The target is a DUF1330 domain-containing protein from Pseudomonadota. The site runs along an exposed helical face and onto the neighboring strands and loops.

Target sequence: MTAYVIFDVDIRDPKQYQEFISGVKPAVEAAGAKYLARGGAHKVYEGDWEPRRIVLLEFPSVAAWESFYNGATYQGLKSIRDACSSARLVSVEGLG

The starting design, a 63-residue minibinder with two helices: MSKEEAKLIKRRLKNILKRIGNEIDALMKSKLSEKRKREIASRYLRLSESVVDAISEVDKEQQ

The predicted pose of the binder on its target:
């Protein structure tokens, strides 16, 4: 079952976040994942919420995502991201 | 492409990343509202992502 991961990232220090950007793409690709959306323009059509920076990843499975998430490589990158941003993220099982 | 050509292209791309970082610094020190700063910084970060993608393409040519 394909899995999708949705990030909503509130960036406090965009220059420091640039360093996270440099490291994260190779890690995501090595995990077999794809970027489907990556900080693109967005608009809220309904609801009382305000996403900041939306990232959408596709993983081969929830298990693949969880292995990546809990792995040393991503946890190191997450430490860099957390120093300069606040993130909310959720995984969801896809239809395929 | 040769190893020398790849090294030069990557050096130029990394210089572009550094310049974008300097522009982000200048933006964050400006008198624009915090909302406006976030909007423009997001555009700079998307530009940074494109430059990183280009560096990755150069690395793939070396494999």

The target's helical face includes Pro14, Gln18, Ile21 and Lys25, and its Arg38 and Arg53 sit on strands alongside. All structures and binding changes below are computational predictions, not experimental observations.

### Round 1: R46T/E49Y

With R46T/E49Y, both in helix 2, the target was predicted to be held more weakly. Binder Glu49 had formed salt bridges with target Arg38 and Arg53. Tyrosine still leaned on target Ile21 and Arg38 but had no charge to offer, which may explain the loss. Binder position 46 only grazed the target either way.

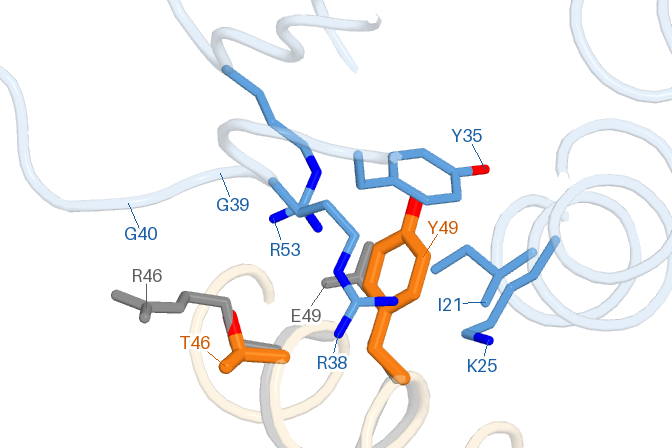
R46T/E49Y, with old side chains in gray, new ones in orange, and target residues including Ile21, Arg38 and Arg53 in blue. These views use one predicted model apiece and draw its polar contacts as dashes; a bond that most other predictions lack is treated as absent in the text.

### Round 2: R38A/S42E/R46K/E49H

Taking on R38A/S42E/R46K/E49H impaired the binder's predicted engagement. Removing the binder's own Arg38 took a positive charge away from target Arg52, and the new Glu42 paired with target Arg53. However, binder His49 replaced the glutamate's salt bridges with a hydrogen bond to target Arg38, a trade that may have outweighed those changes.

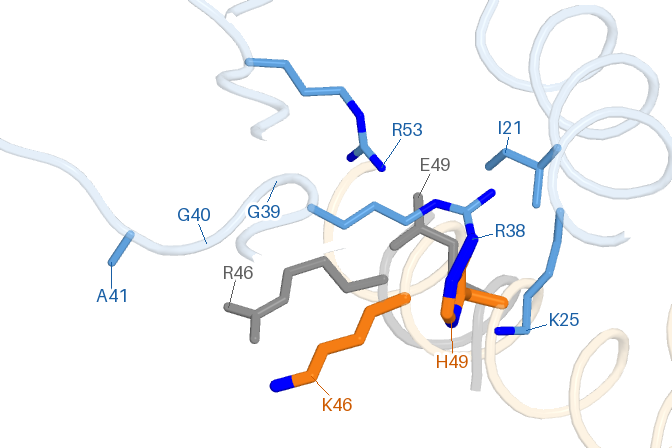
R46K/E49H near target Arg38, Gly39 and Arg53.

### Round 3: L45Y/S48N/E49W/V52A

Modeled next was L45Y/S48N/E49W/V52A, which appeared to impair binding severely. Binder Leu45 had nestled among target Pro14, Tyr17, Gln18 and Ile21, with Ser48 hydrogen bonding to that glutamine. The variant could not be placed reliably, so crowding by the aromatic rings and loss of the acid are only possible explanations.

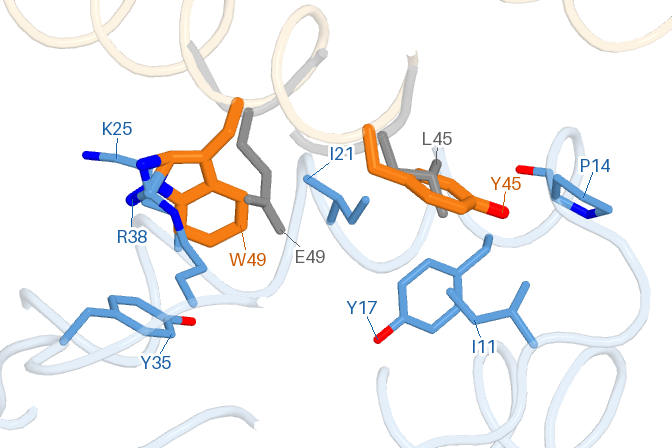
L45Y/E49W with target Pro14, Tyr17, Ile21 and Arg38.

### Round 4: A41I/E49D

The A41I/E49D variant was predicted to associate more readily than the starting design, and it became the working design. Binder Ile41 offered target Pro14 more hydrophobic surface than alanine had. The shorter Asp49 left target Ile21 but stayed paired with target Arg38 and Arg53. Farther along helix 2, Ser56 gained a hydrogen bond and Lys60 a salt bridge to target Glu29, suggesting a reseated helix. Neither mutation can be credited alone.

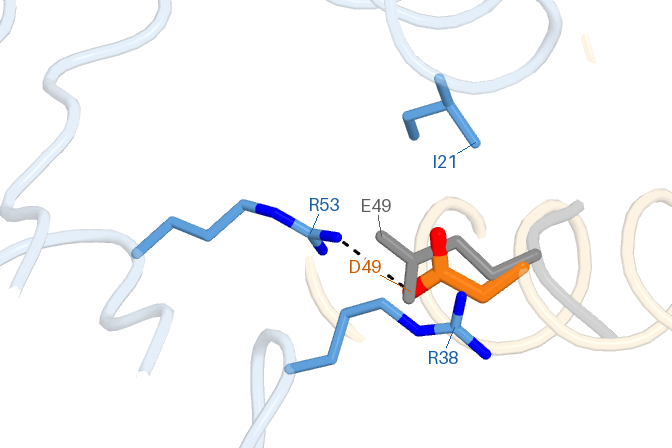
E49D beside target Ile21, Arg38 and Arg53.

### Round 5: I20A/I24V/D25L/R38Y

I20A/I24V/D25L/R38Y amounted to a large predicted setback. In helix 1, Ala20 gave up a faint touch on target Gln18, Val24 no longer reached target Lys15, and Leu25 lost the aspartate's salt bridge to that lysine. Binder Tyr38 rested on target Arg52 without the former like charge. A looser hold around the lysine is one plausible cause.

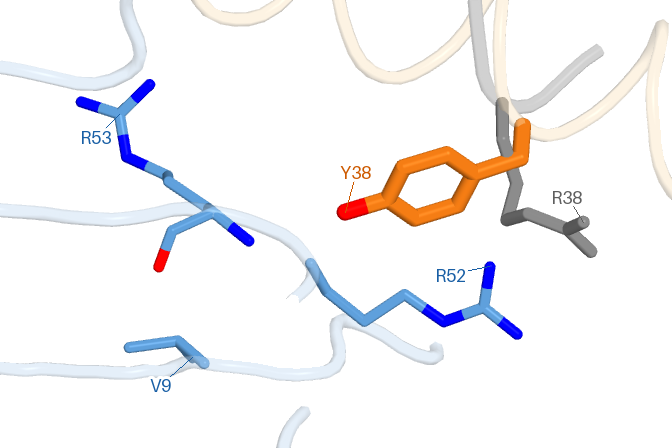
R38Y near target Val9, Arg52 and Arg53.

### Round 6: R46K/S48R/S56M/K60L

With R46K/S48R/S56M/K60L, the target was expected to be held far more weakly. In the working design, Ser48 hydrogen bonded to target Gln18, while Ser56 and Lys60 engaged target Glu29. Methionine and leucine are poor partners for a carboxylate, and arginine may be too long for position 48, but no trustworthy complex emerged to check this.

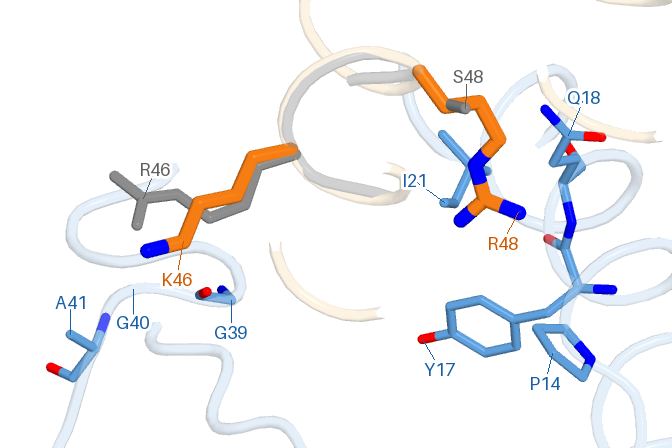
R46K/S48R laid onto the earlier design's pose, near target Gln18, Ile21 and Gly39.

### Round 7: D49G

Once the binder took on D49G, its computed engagement was impaired. Glycine abolished the salt bridges to target Arg38 and Arg53, and binder Arg46 and Val52 lost packing too. This single mutation supports a role for the acid, although glycine's tendency to loosen helices may also have contributed.

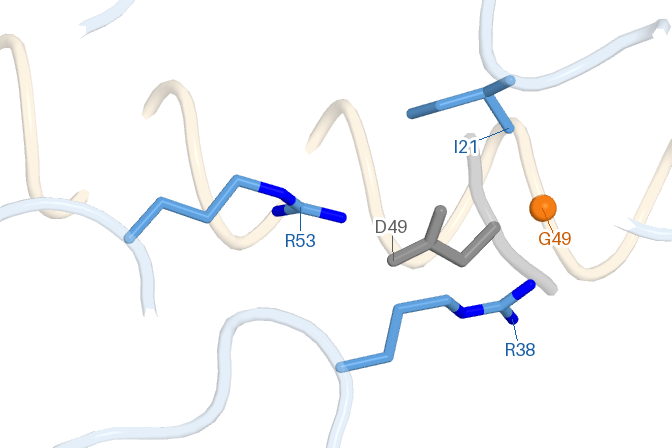
D49G opposite target Ile21, Arg38 and Arg53.

### Round 8: G21D/R38M

When G21D/R38M was modeled, it appeared to weaken binding greatly. Binder Gly21, in helix 1, had just brushed target Lys15 and Gln18, while binder Arg38 lay against target Arg52. There may be little room for aspartate at position 21, but the variant's placement was too uncertain to tell.

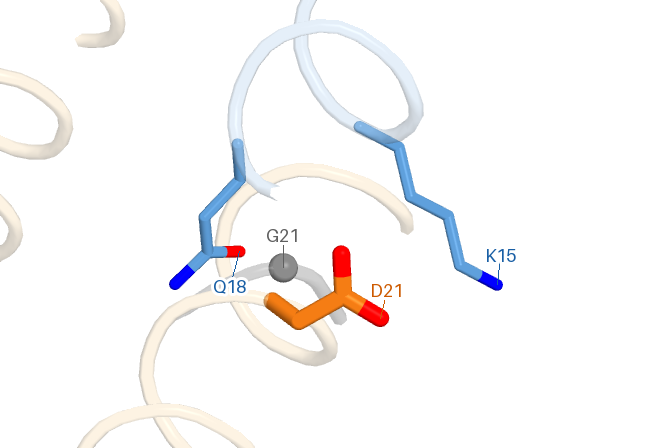
G21D beside target Lys15 and Gln18.

### Round 9: L17A/I24E/S56D/E57A

The L17A/I24E/S56D/E57A variant was predicted to associate less readily than the working design. Binder Glu24 added hydrogen bonds to target Gln18 and the Lys15 backbone, while position 17 lost its backbone hydrogen bond to that glutamine. Binder Asp56 paired with target Lys25 but put a negative charge beside target Glu29, the serine's former partner. The new polar contacts apparently did not cover the costs.

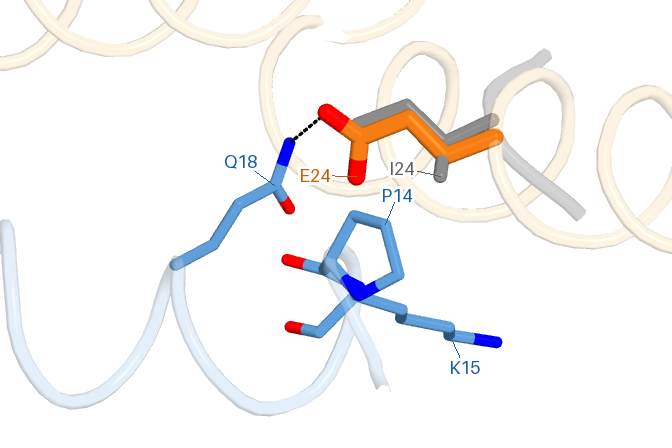
I24E with target Pro14, Lys15 and Gln18.

### Round 10: R46L

For R46L, the prediction was a setback. Binder Arg46 had lain along the target loop at Gly39 and Gly40, whereas leucine reached only Gly39. A long side chain with a polar tip probably suits this exposed backbone better than a branched hydrocarbon.

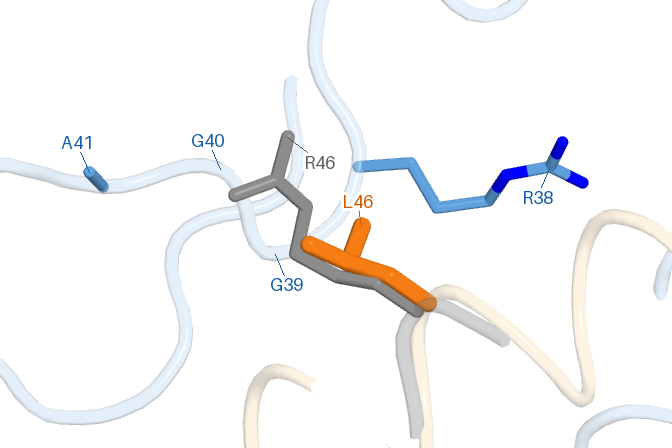
R46L by target Arg38, Gly39, Gly40 and Ala41.

### Round 11: R38S/D49N/D53E/S56A

Were R38S/D49N/D53E/S56A adopted, the predicted hold on the target would be much weaker. Binder Asp49 and Asp53 had between them paired with target Lys25, Arg38 and Arg53. The mutations neutralized one acid, lengthened the other and removed the hydroxyl that bonded to target Glu29. Without a dependable structure, the cause stayed unresolved.

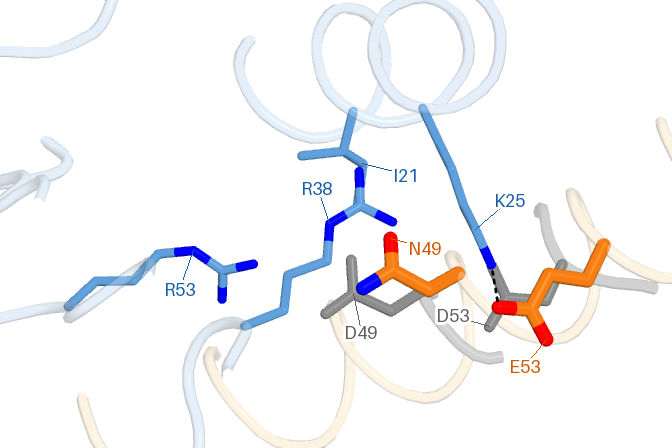
D49N/D53E with target Lys25, Arg38 and Arg53.

### Round 12: S48T

Taking on S48T enhanced the binder's predicted engagement, and the mutation joined the working design. Threonine kept the serine's hydrogen bond to target Gln18 and added packing against both Gln18 and Ile21. Its extra methyl group seems to have filled a small space while leaving the hydroxyl available.

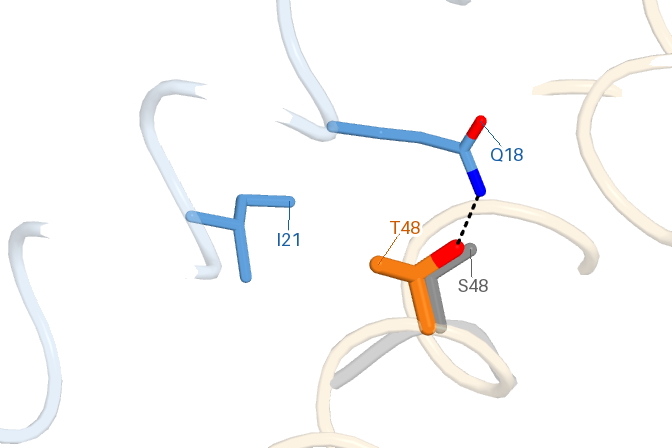
S48T beside target Gln18 and Ile21.

### Round 13: V58I

In the model, V58I appeared to leave binding about the same, and it was not kept. Neither side chain made lasting contact with the target from this spot late in helix 2. Binder Ser56 picked up packing on target Lys25, to no evident benefit.

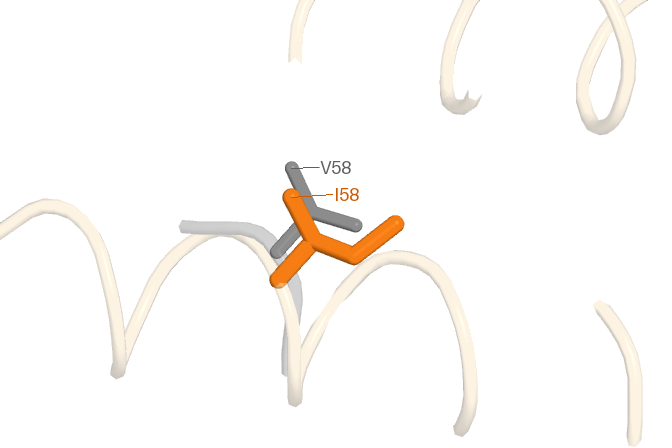
V58I, with no target residue close enough to draw.

### Round 14: K14R/T48S

The K14R/T48S variant was expected to associate less readily than the working design. Binder position 14 stayed off the interface. Returning to Ser48 preserved the hydrogen bond but gave up the packing on target Gln18 and Ile21. Given round 12, the missing methyl was the likely cause.

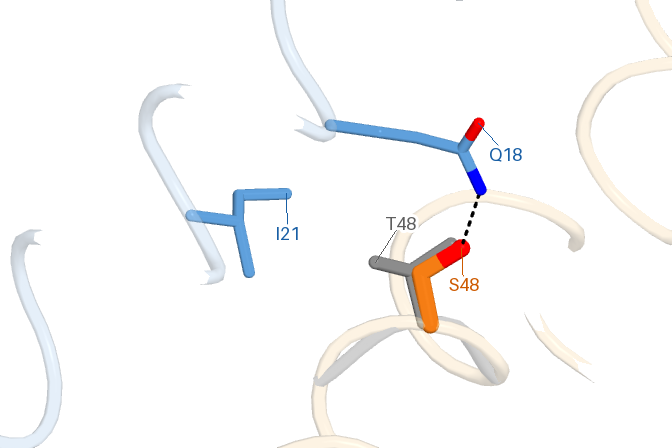
T48S beside target Gln18 and Ile21.

### Round 15: R38D/D49Y

R38D/D49Y came out as a major predicted setback. Binder Asp38 turned a like-charge encounter with target Arg52 into a salt bridge. Meanwhile, Tyr49 spread over target Ile21, Lys25 and Arg38 but forfeited the aspartate's ion pairs. As in round 2, a new salt bridge elsewhere did not seem to replace the acid at 49.

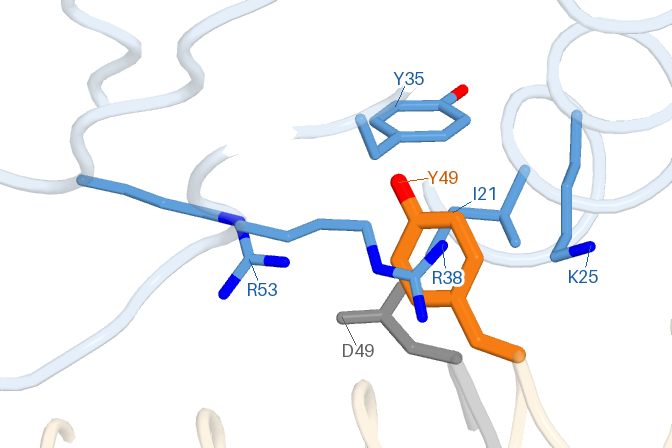
D49Y with target Ile21, Lys25, Arg38 and Arg53.

### Round 16: I9L/L13Y/A26K/Q62M

With I9L/L13Y/A26K/Q62M, the target was predicted to be held more tightly, and all four were carried forward. None of these positions, three in helix 1 and one ending helix 2, touched the target consistently before or after. Binder Ser56 settled against target Lys25, and binder Glu57 came near the like-charged target Glu29. These contacts do not explain the gain.

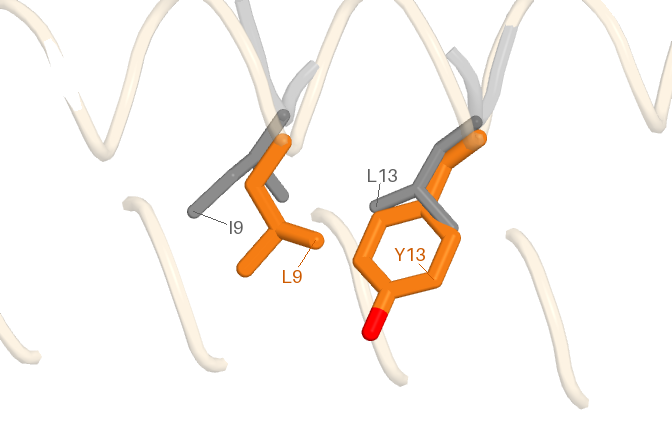
I9L/L13Y, with no target residue close enough to draw.

### Round 17: G21H

Giving the binder G21H impaired its predicted engagement. Histidine pressed against target Lys15, where glycine had only skimmed Lys15 and Gln18. The added contact does not itself account for the loss, though extra bulk may hinder the close approach of helix 1.

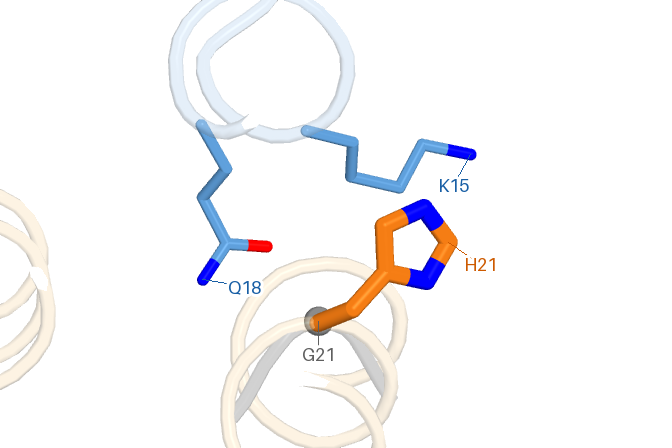
G21H beside target Lys15 and Gln18.

### Round 18: V52Y/D53E

Modeling V52Y/D53E suggested sharply impaired binding. Binder Val52 had fitted against target Ile21, Ser22 and Lys25, but tyrosine retained only Ser22. Binder Glu53 kept the salt bridge to target Lys25 and lost the one to target Arg38, while binder Asp49 parted from target Arg53. The larger pair probably disturbed the seating of helix 2.

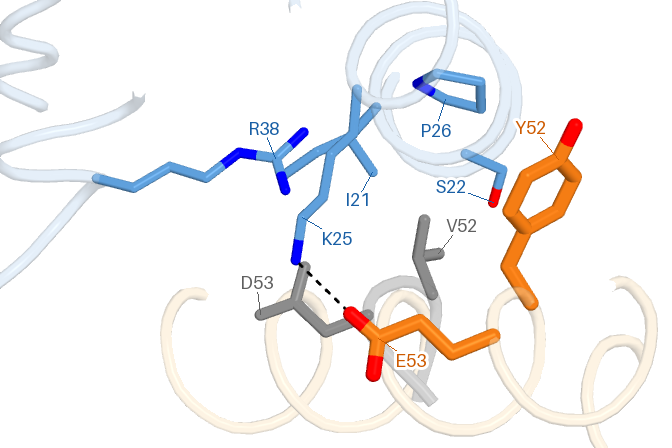
V52Y/D53E with target Ile21, Ser22, Lys25 and Arg38.

The best design overall came from round 16. It carried I9L/L13Y/A26K/A41I/S48T/E49D/Q62M and was predicted to bind far better than the start, with a confidently modeled interface.

Final sequence: MSKEEAKLLKRRYKNILKRIGNEIDKLMKSKLSEKRKREIISRYLRLTDSVVDAISEVDKEMQ

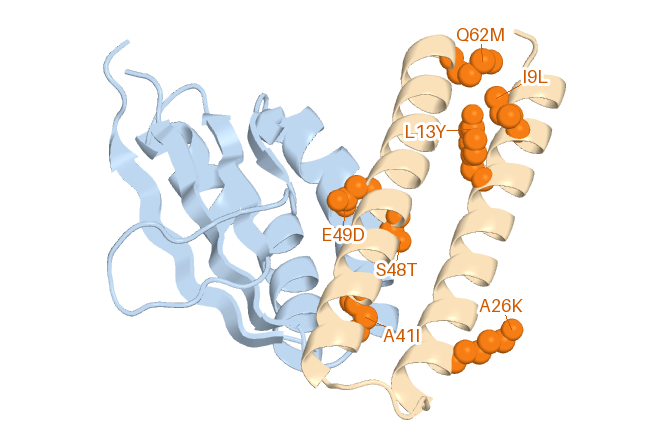
The whole final complex, with the target in pale blue, the binder in pale orange, and side chains that differ from the start as orange spheres.

For this target, the predictions favor short acids at binder positions 49 and 53, facing target Lys25, Arg38 and Arg53. The evidence was strongest at 49, where every variant lacking the acid fared worse, although only glycine was tried alone. They also favor threonine at 48, which combines a hydrogen bond with packing, a compact valine at 52, and arginine at 46 along the target's glycine loop.

Around that core, the favored design covered target Pro14 with hydrophobic Ile24, Met28 and Ile41, paired Asp25 with target Lys15, and offered Ser56 and Lys60 to target Glu29. None of those contributions was isolated. The predictions argue against aromatic bulk along the middle of helix 2, against enlarging binder Gly21, and against giving up the acid at 49 in exchange for more packing or a salt bridge elsewhere.